# Shaping a minibinder against a Roadblock/LAMTOR2 domain

Let's begin with a phenylalanine. It sits on a strand of our target, a Roadblock/LAMTOR2 domain-containing protein from the true limpets (Patellogastropoda), and offers its ring amid hydrophobic side chains bordered by charged ones.

Here is the target: MKIAADTHFHTTESKRNTQYSGMTWESLLDRLTSRGKVETVAITNLEGEVLASTADWDLTDGETIGILKAVSSHYDSLIRMKITDTMYTCFRHDNSETIVGKAENRVLVAHICHQCMVIGFSDIQSPGSCIYDITEFGKHIEKRGL

And here is our starting design, a helical minibinder of 66 residues: PRKKVRNFQRQFQEVQKDNNIDWSMWMLGRILKEIDDYDDDDEFKEKLEKLKKQIEERLKELEKLQ

Co-folded model of the target and the binder:
């Protein structure tokens, strides 16, 4: 099977499932979760369509689009979002490209890249580590033009 | 600049409602860093120093609970 021509150099189209540096999205997510600091994660396009996720991903399209709108809105107030029947209090982090949300026992992190968004969750035991792992993954993806 | 001080105050108020010690300490440390990085003029300096002191006092309380 041919490797997808949507390499990371100069694509302007994001509708296709993109292979990144000869890796699949699934393998990249497996590496992202392997440290145990990110439990549940998805990559979406900038329309909110899930491109890849962990098996336990259960957000609705409306919830995913709501997160995308929150990250993209560029206001610096606290916002509250209901996700999987749980209320998250969210704030901007890291130069307006990231939101971080907290519910009673979970952390939500969403980081927007050039052509996709990374959304991840973890328990609250190490919130800084989850935030760091998601944002560093997003920056790595950004360097590839995605 | 007055919006920035109010946002710091809102974040502090929200953290005070939360009962998770690890999250609260992480958030308070982050707010302190952002206040320190915010090079404000003299107009809001007094409010920011008062807020920093309040945050530092809360951090001391949380450290005792660990």
């Amino acid at each position: 099977m041919k490797i997808a021509a949507d390499t990371h150099f100069h694509t302007t189209e994001s509708k296709r499932n993109t292979q990144y540096s000869g890796m699949t999205w699934e393998s990249l997510l497996d590496r992202l979760t392997s440290r145990g600091k990110v439990e549940t994660v998805a990559i979406t396009n900038l329309e909110g369509e899930v491109l890849a996720s962990t098996a336990d991903w259960d957000l609705t399209d409306g919830e995913t689009i709501g997160i995308l709108k929150a990250v993209s809105s560029h206001y610096d107030s606290l916002i509250r979002m209901k996700i999987t029947d749980t209320m998250y209090t969210c704030f901007r982090h890291d130069n307006s490209e990231t939101i971080v949300g907290k519910a009673e026992n979970r952390v939500l992190v969403a980081h927007i890249c050039h052509q996709c968004m990374v959304i991840g969750f973890s328990d609250i035991q190490s919130p800084g580590s989850c935030i760091y792992d998601i944002t560093e993954f997003g920056k790595h993806i950004e360097k590839r033009g995605l | 600049p007055r919006k920035k001080v109010r946002n710091f105050q809102r974040q502090f108020q929200e953290v005070q409602k939360d009962n998770n010690i690890d999250w609260s300490m992480w958030m308070l440390g982050r707010i302190l860093k952002e206040i320190d990085d915010y090079d404000d003029d003299d107009e809001f300096k007094e409010k920011l120093e008062k807020l920093k002191k309040q945050i530092e006092e809360r951090l001391k309380e949380l450290e005792k609970l660990q």

That phenylalanine is the target's Phe91, and the binder's second helix meets it with Trp23, Trp26, Met27 and Arg30. The first helix runs past the target's Leu78 and Arg80.

Nothing here is measured: the structures are computed, and each mutation's effect is inferred from how the predicted interface is rated. Every step starts from the running best and is compared with it.

## The second helix and the loop beyond

Our first step is Arg30→Trp, and it is predicted to be very helpful. Where arginine lies against the target's Phe91 alone, tryptophan also reaches His93 and Val100, and its broad ring plausibly suits this aromatic, hydrophobic patch. Elsewhere, binder Lys4 gains a salt bridge to target Asp94, and binder Gln11 a hydrogen bond to the backbone of target Ser77, while the binder's Asn20 and Trp26 release the target's Ile124 and His93, respectively. We carry Trp30 forward.

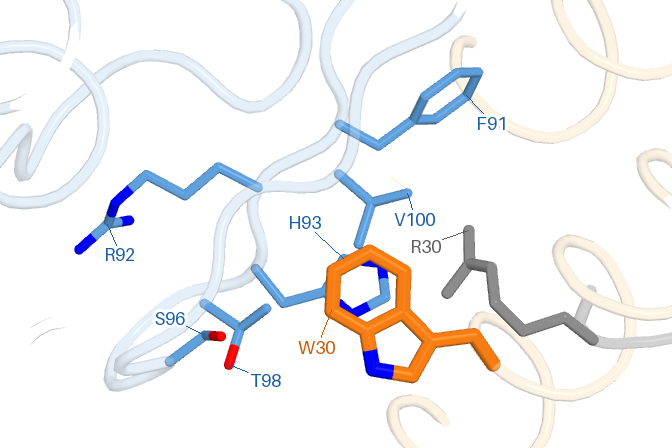
Arg30→Trp, with the old side chain in gray, the new one in orange and target residues, including Phe91, His93 and Val100, in blue. Only one of the repeated predictions is pictured each time, with dashes for its possible hydrogen bonds; some don't hold up in repeat predictions, and the text doesn't count them.

Next comes Asp42→Glu, in a binder loop, and the prediction is that it is helpful. Neither side chain has a steady contact with the target, so the contacts don't explain the gain. Glu42 joins the running best.

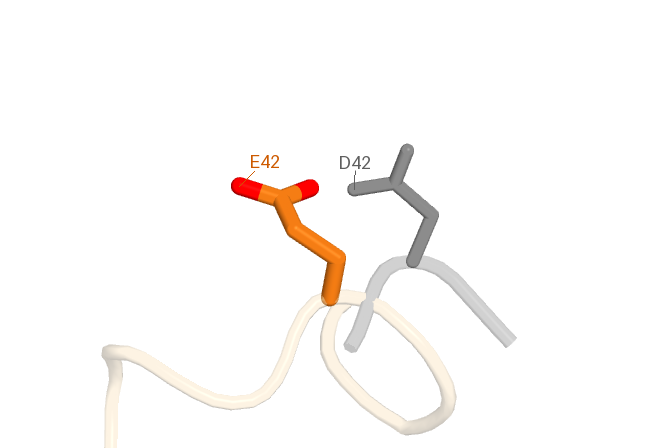
Asp42→Glu, with no target residue near enough to be drawn.

Back on the second helix, Glu34→Asp is predicted to be very harmful. Glutamate rests against the target's His93; the shorter aspartate does too, and even adds a hydrogen bond to it. The loss has no evident cause in these contacts, a reminder that an extra hydrogen bond need not improve a design. We keep Glu34.

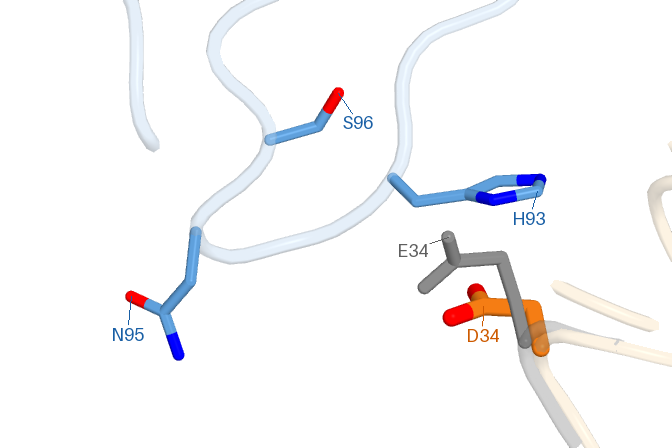
Glu34→Asp beside the target's His93, Asn95 and Ser96.

## The margins of the two helices

Now we pair Phe8→Tyr with Arg10→Lys on the first helix, a combination predicted to be harmful. Phenylalanine lies against the target's His93, which tyrosine only grazes, while arginine and lysine alike just brush the target's Leu78. That casts suspicion on position 8, though this step cannot separate the mutations. Neither is kept.

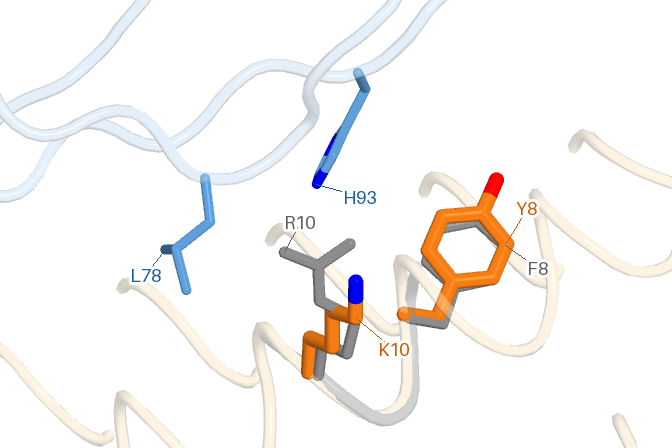
Phe8→Tyr and Arg10→Lys with the target's Leu78 and His93.

What about Trp26→Ala, on the second helix? It is predicted to be harmless, leaving the design about level. Tryptophan covers the target's Gly128 and Ile131, whereas alanine meets Pro127. Meanwhile, binder Trp30 picks up target Ile99, and binder Glu34 hydrogen-bonds to the backbone of target Asn95, which may offset the missing ring. With nothing gained overall, the running best retains Trp26.

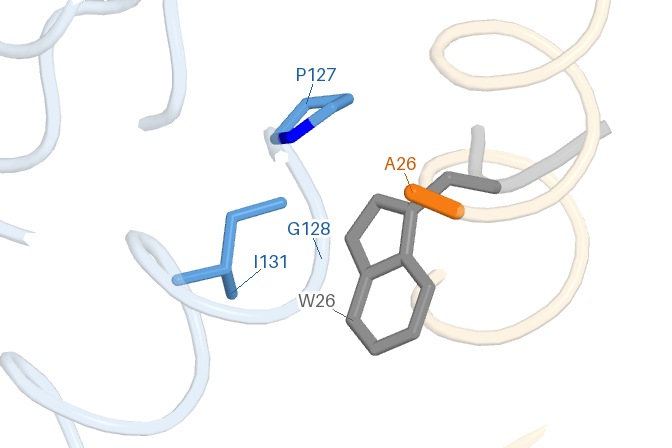
Trp26→Ala next to the target's Pro127, Gly128 and Ile131.

## Across the target's strands

We turn to Glu14→Met, on the first helix, which is predicted to be very harmful. Glutamate lies along the target's Leu78, Thr89 and Phe91 and forms a salt bridge with Arg80. With methionine, the binder cannot be placed reliably, so we have no new contacts to read. Methionine offers a hydrophobic chain but no charge, which suggests that the salt bridge matters. Glu14 stays.

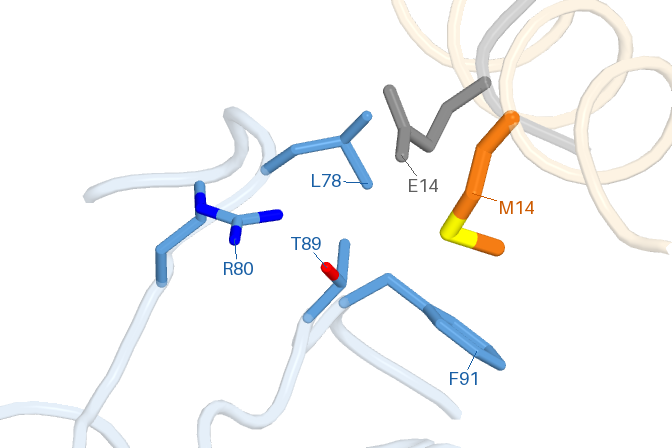
Glu14→Met with the target's Leu78, Arg80, Thr89 and Phe91.

At the same position, Glu14→Pro is predicted to be very harmful as well, and again the binder's placement is uncertain. Like methionine, proline cannot pair with the target's Arg80. It also lacks the backbone hydrogen that a helix uses for bonding, so it may distort the first helix. We set it aside.

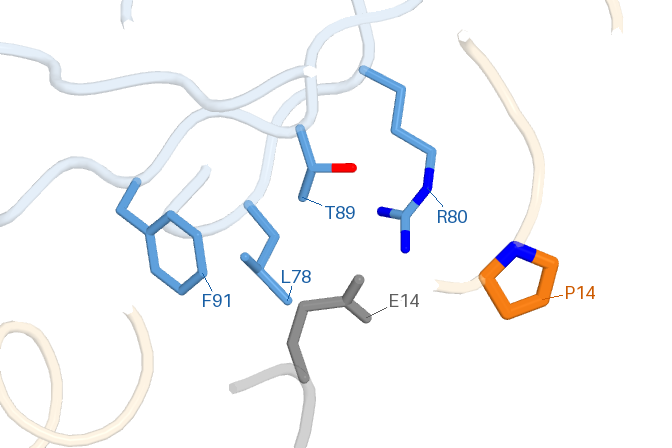
Glu14→Pro, laid onto the earlier design's pose, with the target's Leu78, Arg80, Thr89 and Phe91.

On the second helix we try Trp23→Asn, and the predicted effect is severely harmful. Tryptophan spans the target's Phe91, Val100, Lys102, Val107, Ile124 and Pro127; with asparagine, no trustworthy arrangement of the complex emerges. A small polar amide probably cannot cover so wide and largely hydrophobic a surface. Trp23 remains.

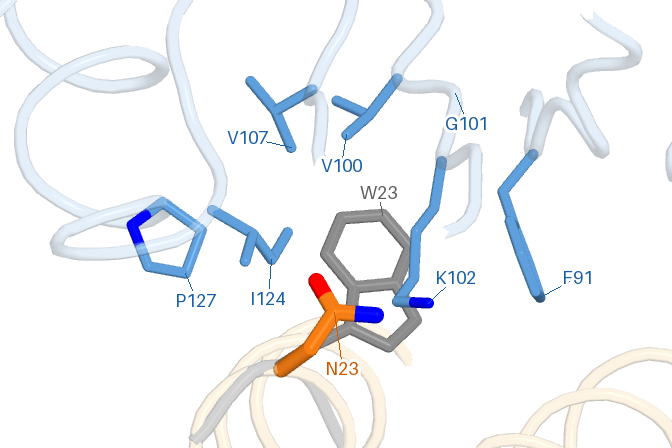
Trp23→Asn, laid onto the earlier design's pose, among target residues including Phe91, Val100, Lys102, Val107 and Ile124.

## The start of the second helix, and the third helix

This step combines Asp22→Glu on the second helix with Glu63→Arg on the third, and together they are predicted to be helpful. Asp22 has no lasting partner on the target, but glutamate, one carbon longer, reaches the target's Pro127. Position 63 makes no steady contact before or after. The new packing may contribute, as may glutamate's greater liking for helices, but we cannot credit either mutation alone. Both enter the running best.

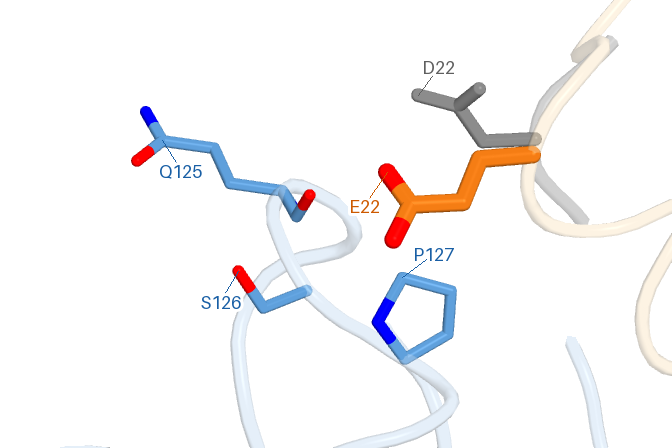
Asp22→Glu near the target's Gln125, Ser126 and Pro127.

## Around the target's His93

Gln11→Leu, on the first helix, is predicted to be very harmful. Glutamine hydrogen-bonds to the target's His93 and to the backbone of Ser77 and Arg92, while nestling against Ser77, Leu78, Phe91 and His93. Leucine, whose side chain cannot form hydrogen bonds, keeps only Phe91.

The whole binder shifts, too. Its Lys4, Asn7 and Phe8 lose their respective contacts with the target's Asp94, Ser77 and His93, and its Glu34 comes close to the like charge of Asp94. We can infer that glutamine's hydrogen bonds help position the helix, and we keep Gln11.

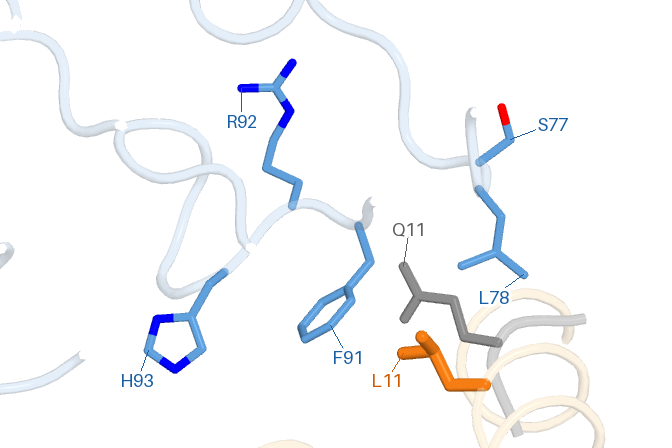
Gln11→Leu with the target's Ser77, Leu78, Phe91, Arg92 and His93.

Now take Ile31→Arg, on the second helix: it is predicted to be strongly harmful. Isoleucine only skims the target's His93, and arginine makes similarly faint contact with Phe91, Arg92 and His93. The larger changes lie elsewhere. Binder Asn20 gains target Lys102, and binder Glu34 bonds to the backbone of target Asp94, but the binder's Lys4, Phe8 and Gln11 lose the target's Asp94, His93 and Leu78, respectively. Perhaps replacing isoleucine disturbs how the first helix sits. The running best is unchanged.

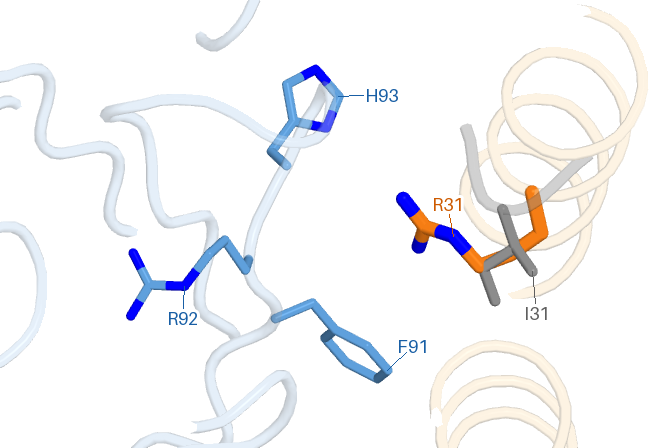
Ile31→Arg beside the target's Phe91, Arg92 and His93.

We return to Phe8→Tyr, this time alone, and it is predicted to be harmful. Phenylalanine's contact with the target's His93 disappears, and tyrosine finds no steady replacement. Binder Gln11 also stops packing against His93, although binder Lys17 is no longer close to the like charge of target Arg80. The added hydroxyl seems to fit poorly, and it could be enough to account for the earlier paired result. Phe8 stays.

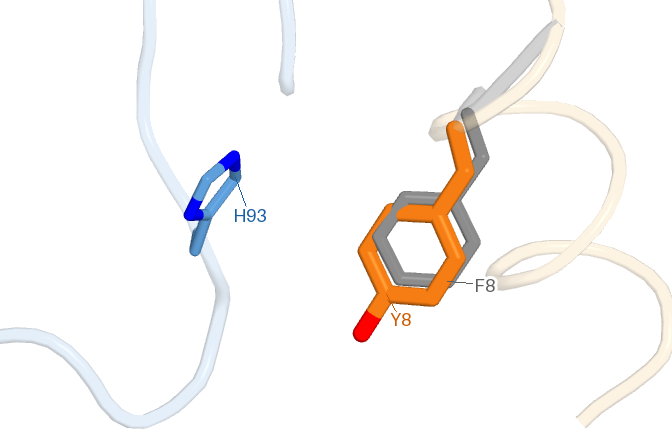
Phe8→Tyr with the target's His93.

## Beside the target's Pro127

Our next mutation, Trp26→Leu, is predicted to be harmful. In the running best, this tryptophan touches the target's Val100, Gly128 and Ile131; leucine trades Val100 for Pro127. On the binder's first helix, Phe8 and Gln11 lose their packing against target His93, and Gln11 also loses target Leu78.

Alanine is tolerated here in an earlier design, so smaller size alone is no explanation. The cost may come from those more distant losses, or from the changed background. We retain Trp26.

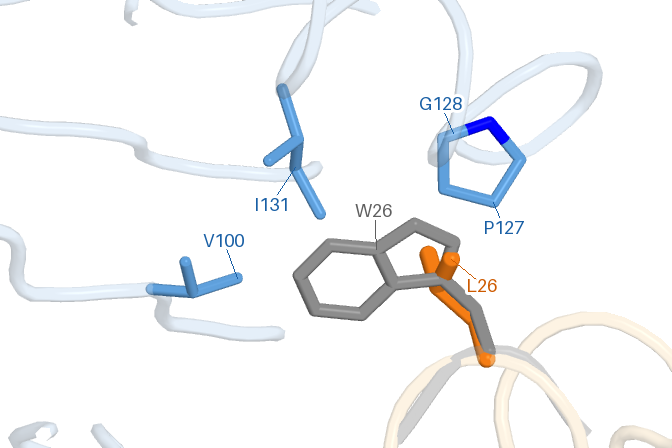
Trp26→Leu with the target's Val100, Pro127, Gly128 and Ile131.

One helical turn away, Trp23→Leu is predicted to be very harmful. Leucine holds on to the target's Lys102, Ile124 and Pro127 but gives up Phe91, Val100 and Val107. The binder's Arg10 and Asn20 gain contacts with the target's Leu78 and Ile124, respectively, while binder Gln11 loses its packing against target His93. Taken with asparagine, this suggests that the site needs tryptophan's breadth as well as its hydrophobic character. Trp23 is kept.

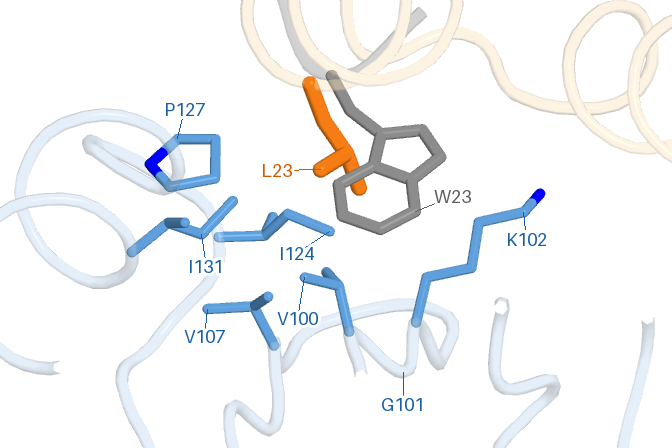
Trp23→Leu among target residues including Phe91, Val100, Lys102, Val107, Ile124 and Pro127.

## Facing the target's Phe91 and His93

With Ile31→Gln, the predicted effect is very harmful. Isoleucine grazes the target's His93, and glutamine does little more, brushing Phe91 as well. Binder Glu34 gains a hydrogen bond to the backbone of target Asp94, but the binder's Phe8 and Gln11 stop packing against target His93, and Gln11 leaves target Leu78. Once more, the trouble seems to spread to the first helix. We keep isoleucine.

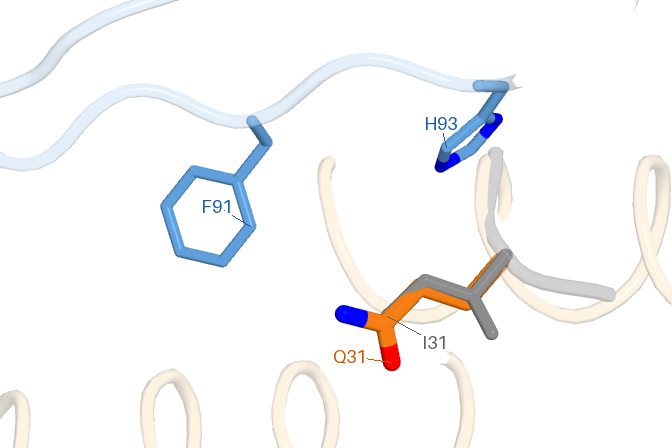
Ile31→Gln near the target's Phe91 and His93.

Then comes Ile31→Phe, which is predicted to be harmful, though less so than arginine or glutamine. The ring settles against the target's Phe91 and His93, making more direct contact than isoleucine does. Yet binder Lys4 loses its salt bridge to target Asp94, and binder Gln11 its packing against target Ser77 and Leu78.

Every replacement tried here costs the first helix some contacts. Isoleucine may therefore support the binder's own packing, with its hydrophobicity and its shape both playing a part. It stays.

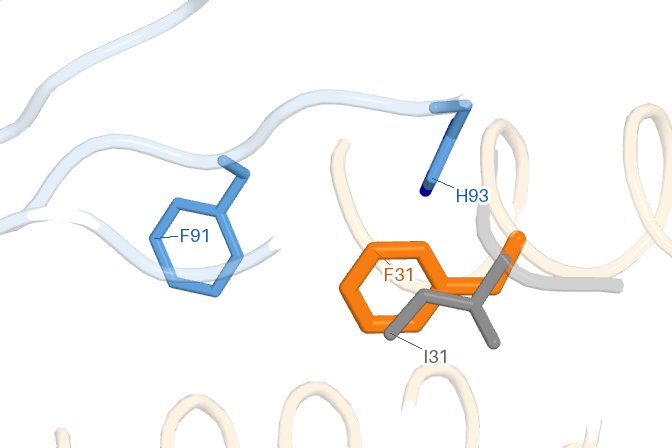
Ile31→Phe with the target's Phe91 and His93.

## The whole interface

Our overall best carries Arg30→Trp, Asp42→Glu, Asp22→Glu and Glu63→Arg. It is predicted to be far better than the start, and its interface is modelled with confidence.

Here is its sequence: PRKKVRNFQRQFQEVQKDNNIEWSMWMLGWILKEIDDYDDDEEFKEKLEKLKKQIEERLKELRKLQ

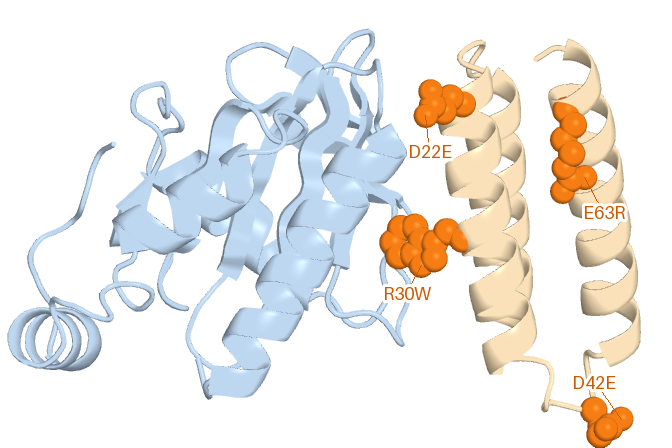
The final complex, with the target in pale blue, the binder in pale orange and the side chains that differ from the start as orange spheres.

So what does this target want from a binder? The predictions favor broad aromatic side chains around its Phe91: a tryptophan at binder position 23 reaching toward the target's Val107 and Ile124, and another at position 30 covering the target's His93 and Val100. On the first helix they favor well-matched polar groups, with Gln11 bonding to the target's backbone and Glu14 pairing with the target's Arg80.

Around the target's His93, they prefer the binder's Phe8 without a hydroxyl, Glu34 at its full length, and the branched, hydrophobic Ile31. Binder position 26 is less clear-cut, tolerating alanine in one background but not leucine in another. Glu42 and the pair of Glu22 and Arg63 are favored too, for reasons the contacts largely leave open.

Finally, the predictions argue against shrinking binder position 23, making position 11 or 14 nonpolar, or gaining a local contact at the expense of the first helix's fit against the target.